# Sequential substitutions in a minibinder against an ArsR-type helix-turn-helix protein

The target was an HTH arsR-type domain-containing protein from Candidatus Wildermuthbacteria.

Target sequence: MLAQKELVRIQKSFRGDKDRLPLVFAALGDPTRLKIFRLLSEKKDLCVTDVAKVCGMSVAAASHQLRLLEFVELAHRERMGKMICYELRKDDPLVKKVMSIIQ

Starting binder sequence: NLTEEDAEEALKVAEETFEKVYEELKDEVEIDFIAAPAIDRILDELPEEWAAIKILLLFAMQDVVEAKDYDSFKERVEAFKEKFREKFKEYASQ

In silico complex, binder last:
């Protein structure tokens, strides 16, 4: 049984990143999105059409999955001419931690 | 703070947008390609500060993007509303 002082310390630690982690875990708790995250961690300059081809899905489905990763702030999009491409936000400490887990 | 009224407004925008985009594109493209333009339009029409609502909408709409025919598309659009309401209730209860 934990001491009261330790319980209070644990309670305080739970309040720090509450809103972001559940959404990030929900985004990565899908097998397809986790596969896409791994692909982005291993390759550079991947556009929506590249992801669709590699992962065997429609361009529309790939675009949707990549938008989810963008909105939870795991990836960012760049326009490269007529193409839209995605990279992981590698400067984000949370993204770095997730990348280290999926190796 | 996001309210149930904000969530219902987002659903209204989503429903109206799916209907408009479907009518604009159904004769010009395969059904697989209707949902993505609709979703992009929905996200653009909603306020920038509604990031959580947009994320919850994206989760609820995942099945809509995968529809392969018109009947499946219609069923999935109706079903997404219930999924979104459930997710918003969970989010708001925290």

Every structure described here was modelled, and whether a substitution raised, lowered or preserved binding was likewise judged by computation, not by experiment.

1. The first round changed the starting design, which served as the first current lead, at two positions on binder helix 3: Phe59Leu and Gln62Ser. Following this pair, the target was predicted to be bound worse than by the current lead. Phe59 had packed against target residues Ala26, Ala27 and Leu68, while Gln62 had hydrogen-bonded to target Arg33. The model of the variant was too uncertain for its new contacts to be read. Leucine is smaller than phenylalanine and not aromatic, and serine is shorter than glutamine, so either change may have cost contact; the pair could not show which mattered. The starting design remained the lead.

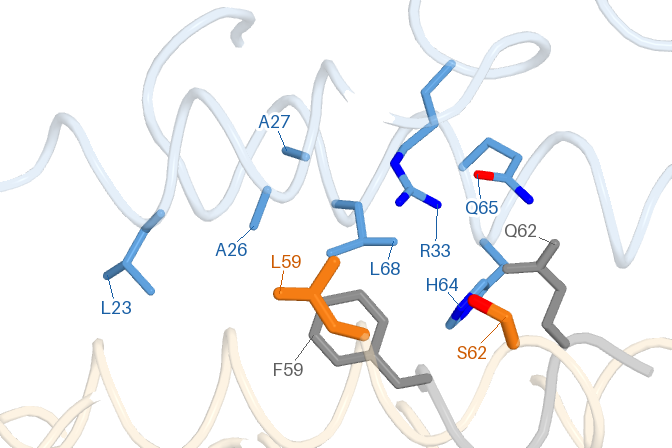
Close-up of Phe59Leu and Gln62Ser, with the old side chains in gray, the new ones in orange and the target's residues, among them Ala26, Ala27, Arg33 and Leu68, in blue. The close-ups each come from a single predicted structure, whose polar contacts are dashed; the text follows the consensus of the predictions, so the two can differ.

2. The second round made one substitution, Gln62Ser, on the same lead. With it, the predicted hold of the binder on the target loosened. Gln62, on helix 3, had supplied the hydrogen bond to target Arg33, and no reliable placement was obtained for the serine. The shorter side chain probably reached Arg33 less well. Because nothing else had changed, this round showed that losing Gln62 was enough to weaken predicted binding in this design, although it left the share of Phe59Leu in round 1 unknown. The lead was unchanged.

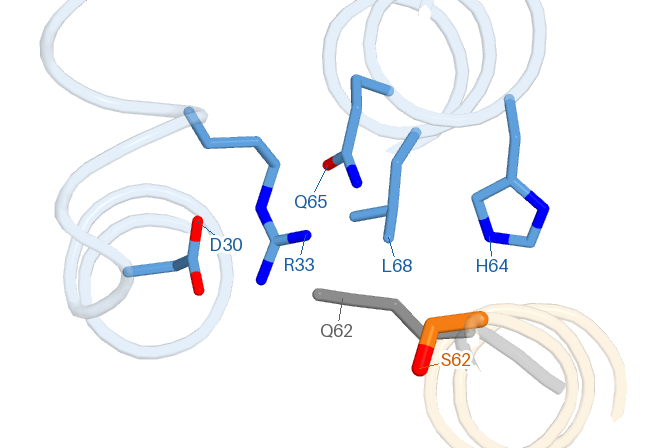
Close-up of Gln62Ser, with target residues including Arg33, His64 and Gln65.

3. The third round combined Ala51Lys and Glu66Leu, both on helix 3. When it came to this pair, predicted binding to the target got better. Neither original residue had made a lasting contact with the target. In the new model, Lys51 formed a salt bridge with target Glu73, and Leu66 had only a slight contact with target Ala61. Binder Val65 lost its packing against target Ala60. The attraction between a positive lysine and a negative glutamate was the likeliest source of the gain, but the two substitutions were not tested apart. Both were carried forward in the new lead.

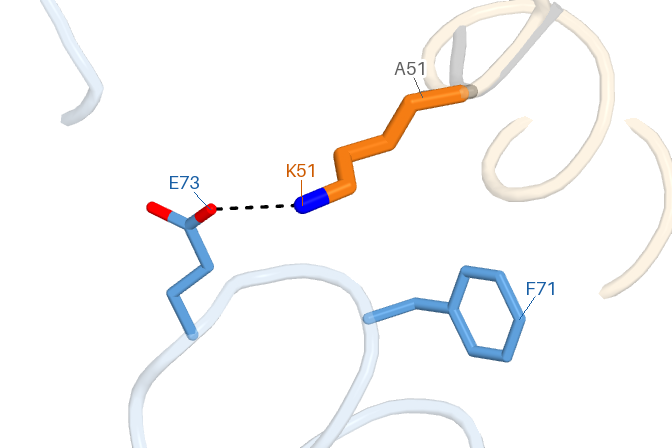
Close-up of Ala51Lys, with target residues Phe71 and Glu73.

4. The fourth round introduced Ala36Arg on helix 2 and Met61Ile on helix 3. Following these substitutions, the target was predicted to be bound far worse than by the current lead. Both original residues had sat at the margin of the interface, Ala36 lightly touching target Ala60 and Met61 lightly touching target His64. The variant could not be placed with confidence. Arginine brought bulk and positive charge to a helix whose Asp40 already paired with the positive target residue Arg67, so repulsion may have contributed. The effect of Met61Ile could not be separated from it. Neither substitution was kept.

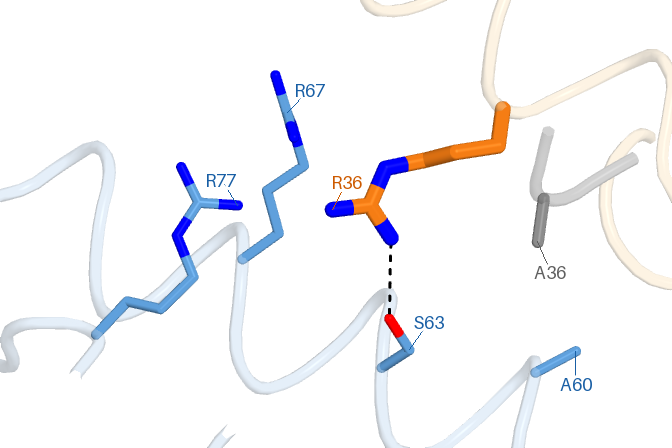
Close-up of Ala36Arg, with target residues Ala60, Ser63, Arg67 and Arg77.

5. The fifth round combined Asn1Gly, in the loop at the start of the chain, with Ile55Glu and Phe59Asp on helix 3. With these three, the predicted hold of the binder on the target loosened greatly. Asn1 had made no steady contact with the target. Ile55 had packed against target Leu23, Phe71 and Val72, and Phe59 against Ala26, Ala27 and Leu68. No dependable pose emerged for the variant. Placing negative charges against these largely nonpolar surfaces was probably unfavorable, though the round did not divide the loss between the two positions. The lead stayed as it was.

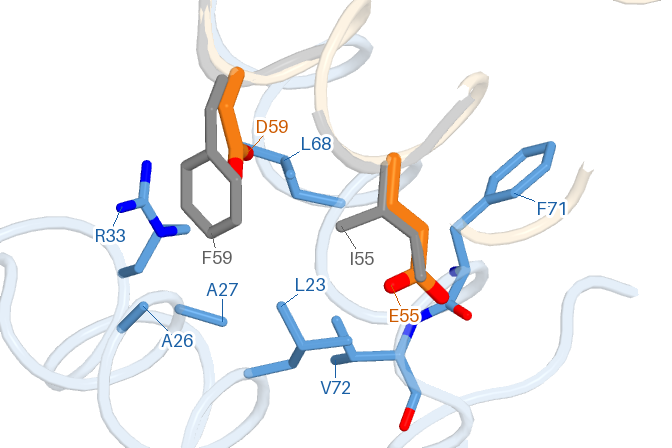
Close-up of Phe59Asp and Ile55Glu, with the variant laid onto the earlier design's pose, near target residues including Leu23, Ala26, Leu68 and Phe71.

6. The sixth round made three substitutions on helix 3: Lys54Pro, Phe59Ile and Gln62Ala. When it came to this set, predicted binding to the target got much worse. Lys54 had packed against target Phe71, Phe59 had covered Ala26, Ala27 and Leu68, and Gln62 had bonded to Arg33 while also packing on His64 and Leu68. The variant's contacts could not be modelled reliably. Proline tends to disrupt a helix, which may have disturbed the whole binding segment, while alanine could not replace glutamine's side-chain hydrogen bond. The individual costs remained unresolved, and all three substitutions were dropped.

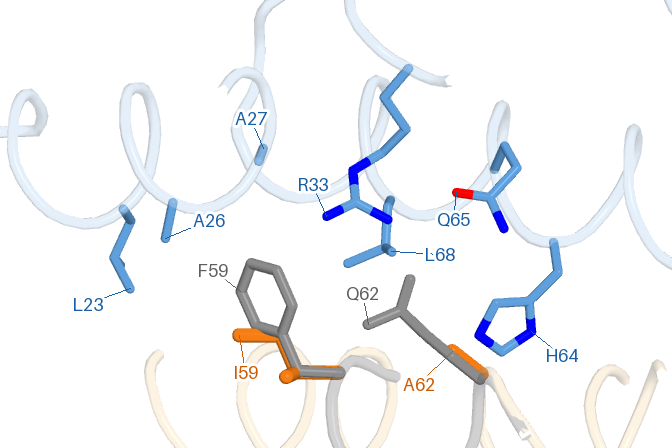
Close-up of Phe59Ile and Gln62Ala, with the variant laid onto the earlier design's pose, near target residues including Ala26, Arg33, His64 and Leu68.

7. The seventh round combined Lys54Ile, Leu58Asn and Leu66Tyr, again on helix 3. Following these substitutions, the target was predicted to be bound far worse than by the current lead. Lys54 had lain against target Phe71. Leu58 had packed on His64, Arg67, Leu68 and Phe71, and its backbone had hydrogen-bonded to His64. Leu66 had made only marginal contact with Ala61. The new side chains could not be located with any certainty. Polar asparagine was probably a poor substitute for leucine beside Leu68 and Phe71, but the other two changes may also have contributed. The lead did not change.

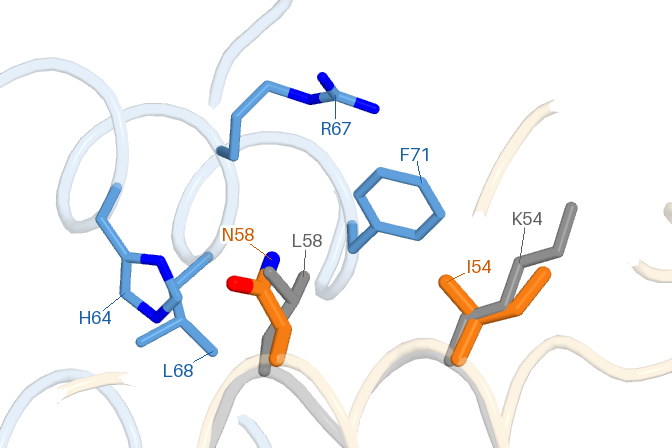
Close-up of Leu58Asn and Lys54Ile, with the variant laid onto the earlier design's pose, near target residues His64, Arg67, Leu68 and Phe71.

8. The eighth round made the single substitution Met61Ser on helix 3. With it, the predicted hold of the binder on the target tightened. Met61 had only grazed target His64, whereas Ser61 formed a hydrogen bond with it. In the same model, binder Gln62 gained a hydrogen bond to target Gln65, and binder Val65 packed against target Ala60. A small polar residue probably suited the position beside His64 better than the long, largely nonpolar methionine. The gain belonged to this substitution alone, although it may have worked partly through its neighbors. Ser61 entered the new lead.

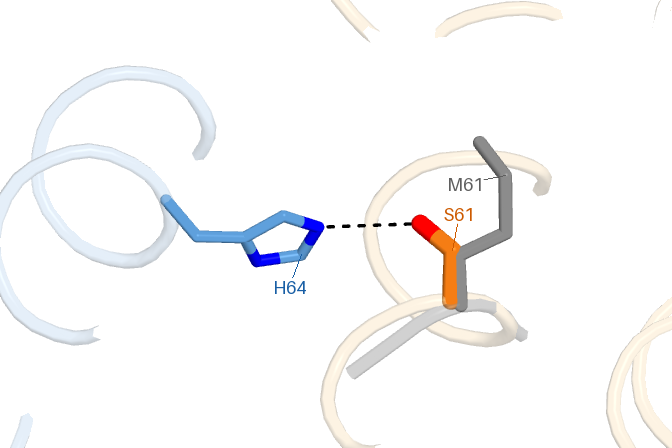
Close-up of Met61Ser, with target residue His64.

9. The ninth round combined Asp32Gly, in a loop, with Ala36Asp on helix 2 and Gln62Ser on helix 3. When it came to this trio, predicted binding to the target got much worse. Asp32 had made a faint contact with target Ala60, and Ala36 had made no steady one. Gln62 had hydrogen-bonded to target Arg33 and Gln65 and packed on His64. The variant's pose was not trustworthy. Loss of the longer glutamine was a plausible part of the decline, given round 2, but its companions could not be cleared of blame. The lead was retained.

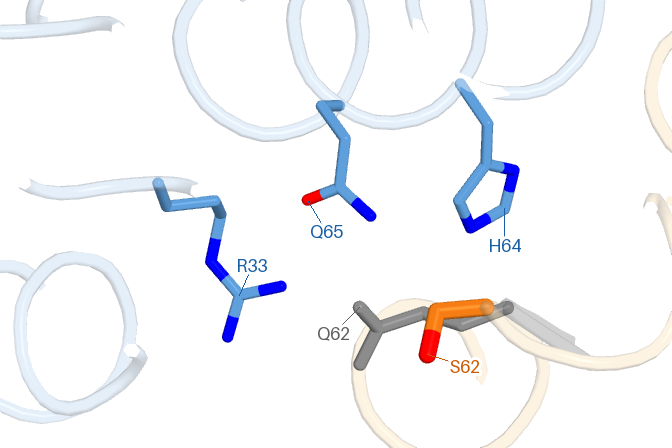
Close-up of Gln62Ser, with target residues Arg33, His64 and Gln65.

10. The tenth round changed three helix 3 residues: Lys51Arg, Leu58Ile and Val65Tyr. Following these substitutions, the target was predicted to be bound far worse than by the current lead. Lys51 had both packed on and formed a salt bridge with target Glu73; the side chain of Arg51 instead hydrogen-bonded to the backbone of target Phe71. Ile58 kept its backbone hydrogen bond to His64 and its packing on Leu68 and Phe71, but lost packing on His64 and Arg67. Tyr65 touched Ser63 and His64, where Val65 had packed on Ala60 and His64. Elsewhere, Ser61 lost its hydrogen bond to His64, while binder Asp40 gained a salt bridge with target Arg77. The larger tyrosine may have shifted the fit, but no single change could be held responsible. None was kept.

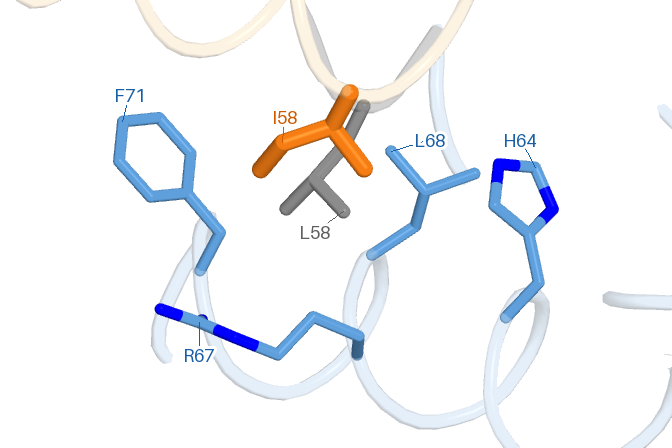
Close-up of Leu58Ile, with target residues His64, Arg67, Leu68 and Phe71.

11. The eleventh round combined Phe33Asp, in a loop, with Ala36Asp on helix 2 and Ala52Leu on helix 3. With these three, the predicted hold of the binder on the target tightened. None of the original residues had made a steady contact. Asp33 made none either, but Asp36 hydrogen-bonded to target Ser63 and Leu52 packed on target Leu23. Binder Leu43 also gained packing on Arg67, and Tyr91, on helix 4, on Leu23; the bond from Ser61 to His64 was lost. The added polar and nonpolar contacts offered a reasonable explanation, but the credit was shared. Asp36 had also belonged to the losing set of round 9, so its effect may have depended on its companions. All three substitutions passed into the new lead.

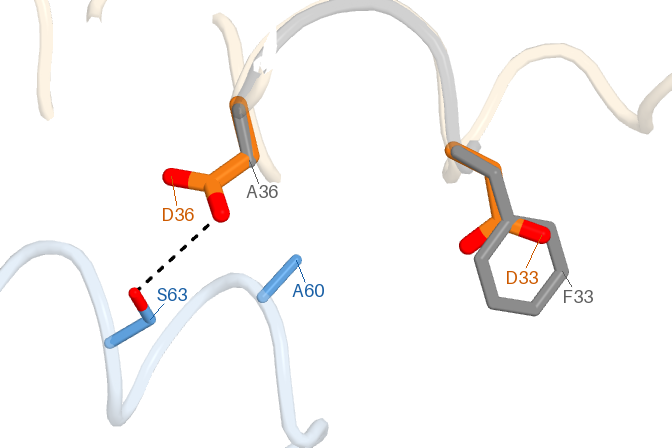
Close-up of Ala36Asp and Phe33Asp, with target residues Ala60 and Ser63.

12. The twelfth round made three helix 3 substitutions: Ile55Val, Gln62Val and Val65Leu. When it came to this set, predicted binding to the target got much worse. Ile55 had packed on target Leu23, Phe71 and Val72; Gln62 had bonded to Arg33 and Gln65 and packed on His64; Val65 had packed on Ala60, Ala61 and His64. The replacements could not be positioned reliably. Valine lacks a side-chain group able to replace glutamine's hydrogen bonds, which may explain part of the loss. The contributions of the other two changes were not isolated, and the lead stood.

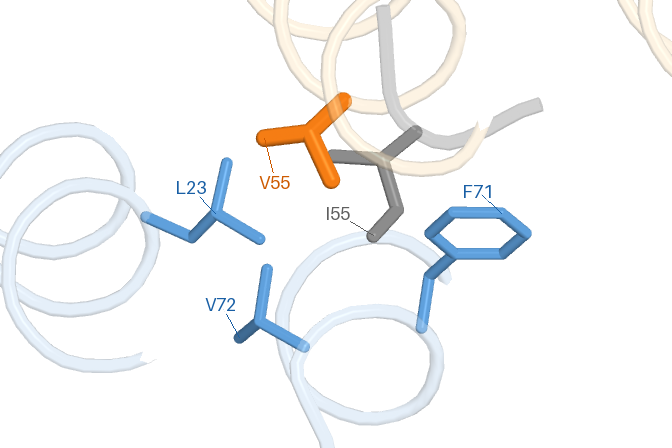
Close-up of Ile55Val, with target residues Leu23, Phe71 and Val72.

13. The thirteenth round combined Leu57Ile, Phe59Leu and Gln62Ser on helix 3. Following these substitutions, the target was predicted to be bound worse than by the current lead. Position 57 made no steady contact before or after. Leu59 still packed on target Ala26 and Leu68 but no longer on Ala27, and Ser62 retained only faint contacts with Arg33, His64 and Gln65 in place of glutamine's hydrogen bonds. Ser61 regained its bond to His64. The smaller side chains at 59 and 62 probably gave up more than that bond returned. The trio was discarded.

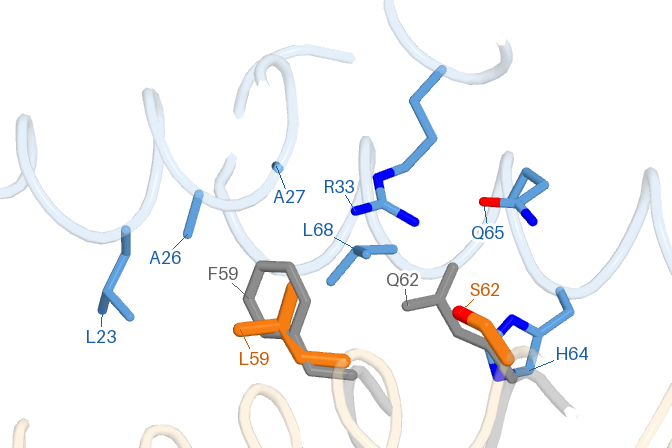
Close-up of Phe59Leu and Gln62Ser, with target residues including Ala26, Ala27, Arg33, His64 and Leu68.

14. The fourteenth round tested Phe59Met alone, on helix 3. With it, the predicted hold of the binder on the target loosened greatly. Met59 packed on the same three target residues as Phe59 had: Ala26, Ala27 and Leu68. The only listed loss was the packing of binder Gln62 on target His64. These contacts did not account for so large a decline. Methionine lacks the aromatic ring of phenylalanine, which may have mattered to the quality of the packing. The substitution was not carried forward.

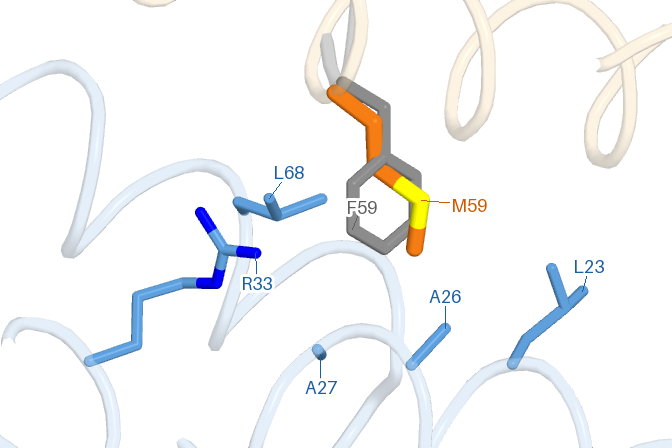
Close-up of Phe59Met, with target residues Leu23, Ala26, Ala27, Arg33 and Leu68.

15. The fifteenth round combined Asp40Gln on helix 2, Glu48Lys in a loop and Gln62Ser on helix 3. When it came to this trio, predicted binding to the target stayed about where it was. Asp40 had formed a salt bridge with target Arg67; Gln40 hydrogen-bonded to that arginine and packed on it. Position 48 made no steady contact in either form. Ser62 lost glutamine's hydrogen bonds and kept only a slight contact with His64, while binder Asp36 gained packing on target Ala60. Gains near helix 2 may have offset the loss at position 62, but the round could not prove it. The lead was left unchanged, with Asp40 and Gln62 in place.

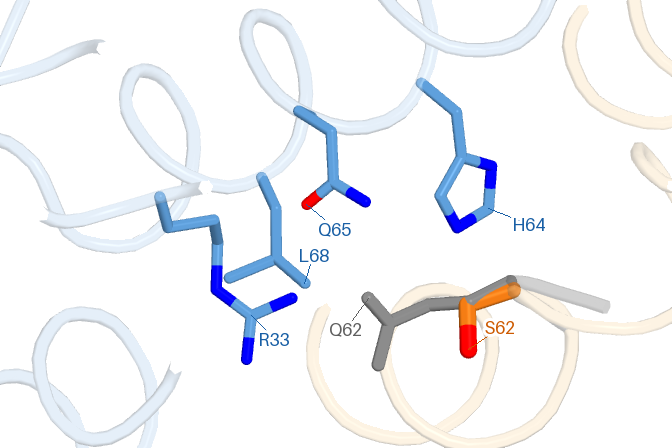
Close-up of Gln62Ser, with target residues Arg33, His64, Gln65 and Leu68.

16. The sixteenth round combined Asp40Gln on helix 2, Leu57Ile on helix 3 and Asp71Glu on helix 4. Following these substitutions, the target was predicted to be bound better than by the current lead. Gln40 again exchanged the salt bridge with target Arg67 for a hydrogen bond and packing. Positions 57 and 71 made no steady contact before or after. Gln62 lost packing on His64, and Val65 lost packing on Ala60. Glutamine's ability to bond and pack at once may have helped, but the contacts did not fully explain the gain, nor did the round isolate its source. All three substitutions were accepted.

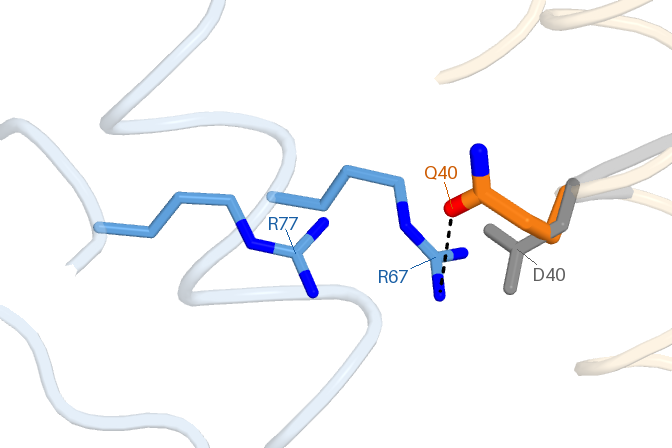
Close-up of Asp40Gln, with target residues Arg67 and Arg77.

The lead after round 16 was the best design overall, and it was predicted to bind far better than the starting design. It carried Phe33Asp, Ala36Asp, Asp40Gln, Ala51Lys, Ala52Leu, Leu57Ile, Met61Ser, Glu66Leu and Asp71Glu.

Final binder sequence: NLTEEDAEEALKVAEETFEKVYEELKDEVEIDDIADPAIQRILDELPEEWKLIKILILFASQDVVLAKDYESFKERVEAFKEKFREKFKEYASQ

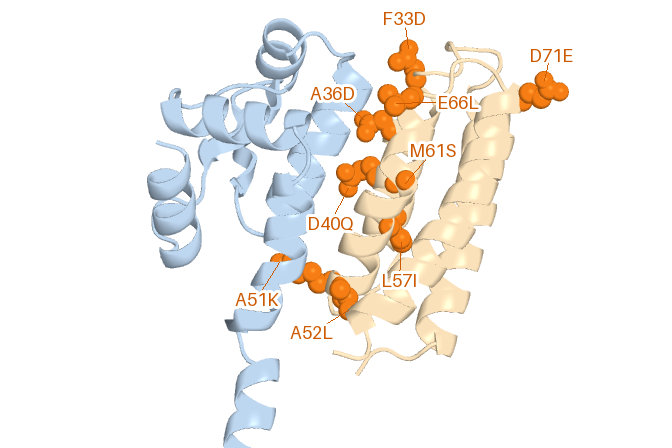
The whole final complex, with the target in pale blue, the binder in pale orange and the side chains that differ from the start shown as orange spheres.

Taken together, the predictions favored a binder whose helix 3 presented a nonpolar face edged with polar and charged residues. Phe59 was central, sitting against target Ala26, Ala27 and Leu68. Methionine alone was costly there, and leucine, isoleucine and aspartate appeared only in losing sets, so an aromatic phenylalanine was the favored choice. Ile55, against Leu23, Phe71 and Val72, and Leu58, against His64, Arg67, Leu68 and Phe71, also seemed best kept, although their replacements were never tested alone. Leu52 added a nonpolar contact with Leu23 in a winning set.

Around this core, the predictions favored matched polarity. Lys51 suited Glu73, and Ser61 improved predicted binding by itself beside His64, though its hydrogen bond was not present in every later model. Gln62 was favored for reaching Arg33; serine alone weakened the starting design, yet was tolerated in one later combination. On helix 2, Gln40 served well against Arg67, and Asp36 formed a salt bridge with the same arginine in the final model, although aspartate at 36 had appeared in both losing and winning sets.

The predictions advised against acidic residues facing the nonpolar surface, proline within helix 3 and the trimming of Phe59. They also gave reason for caution about added positive charge near Arg67 and larger side chains at Val65, where the evidence came only from combined substitutions.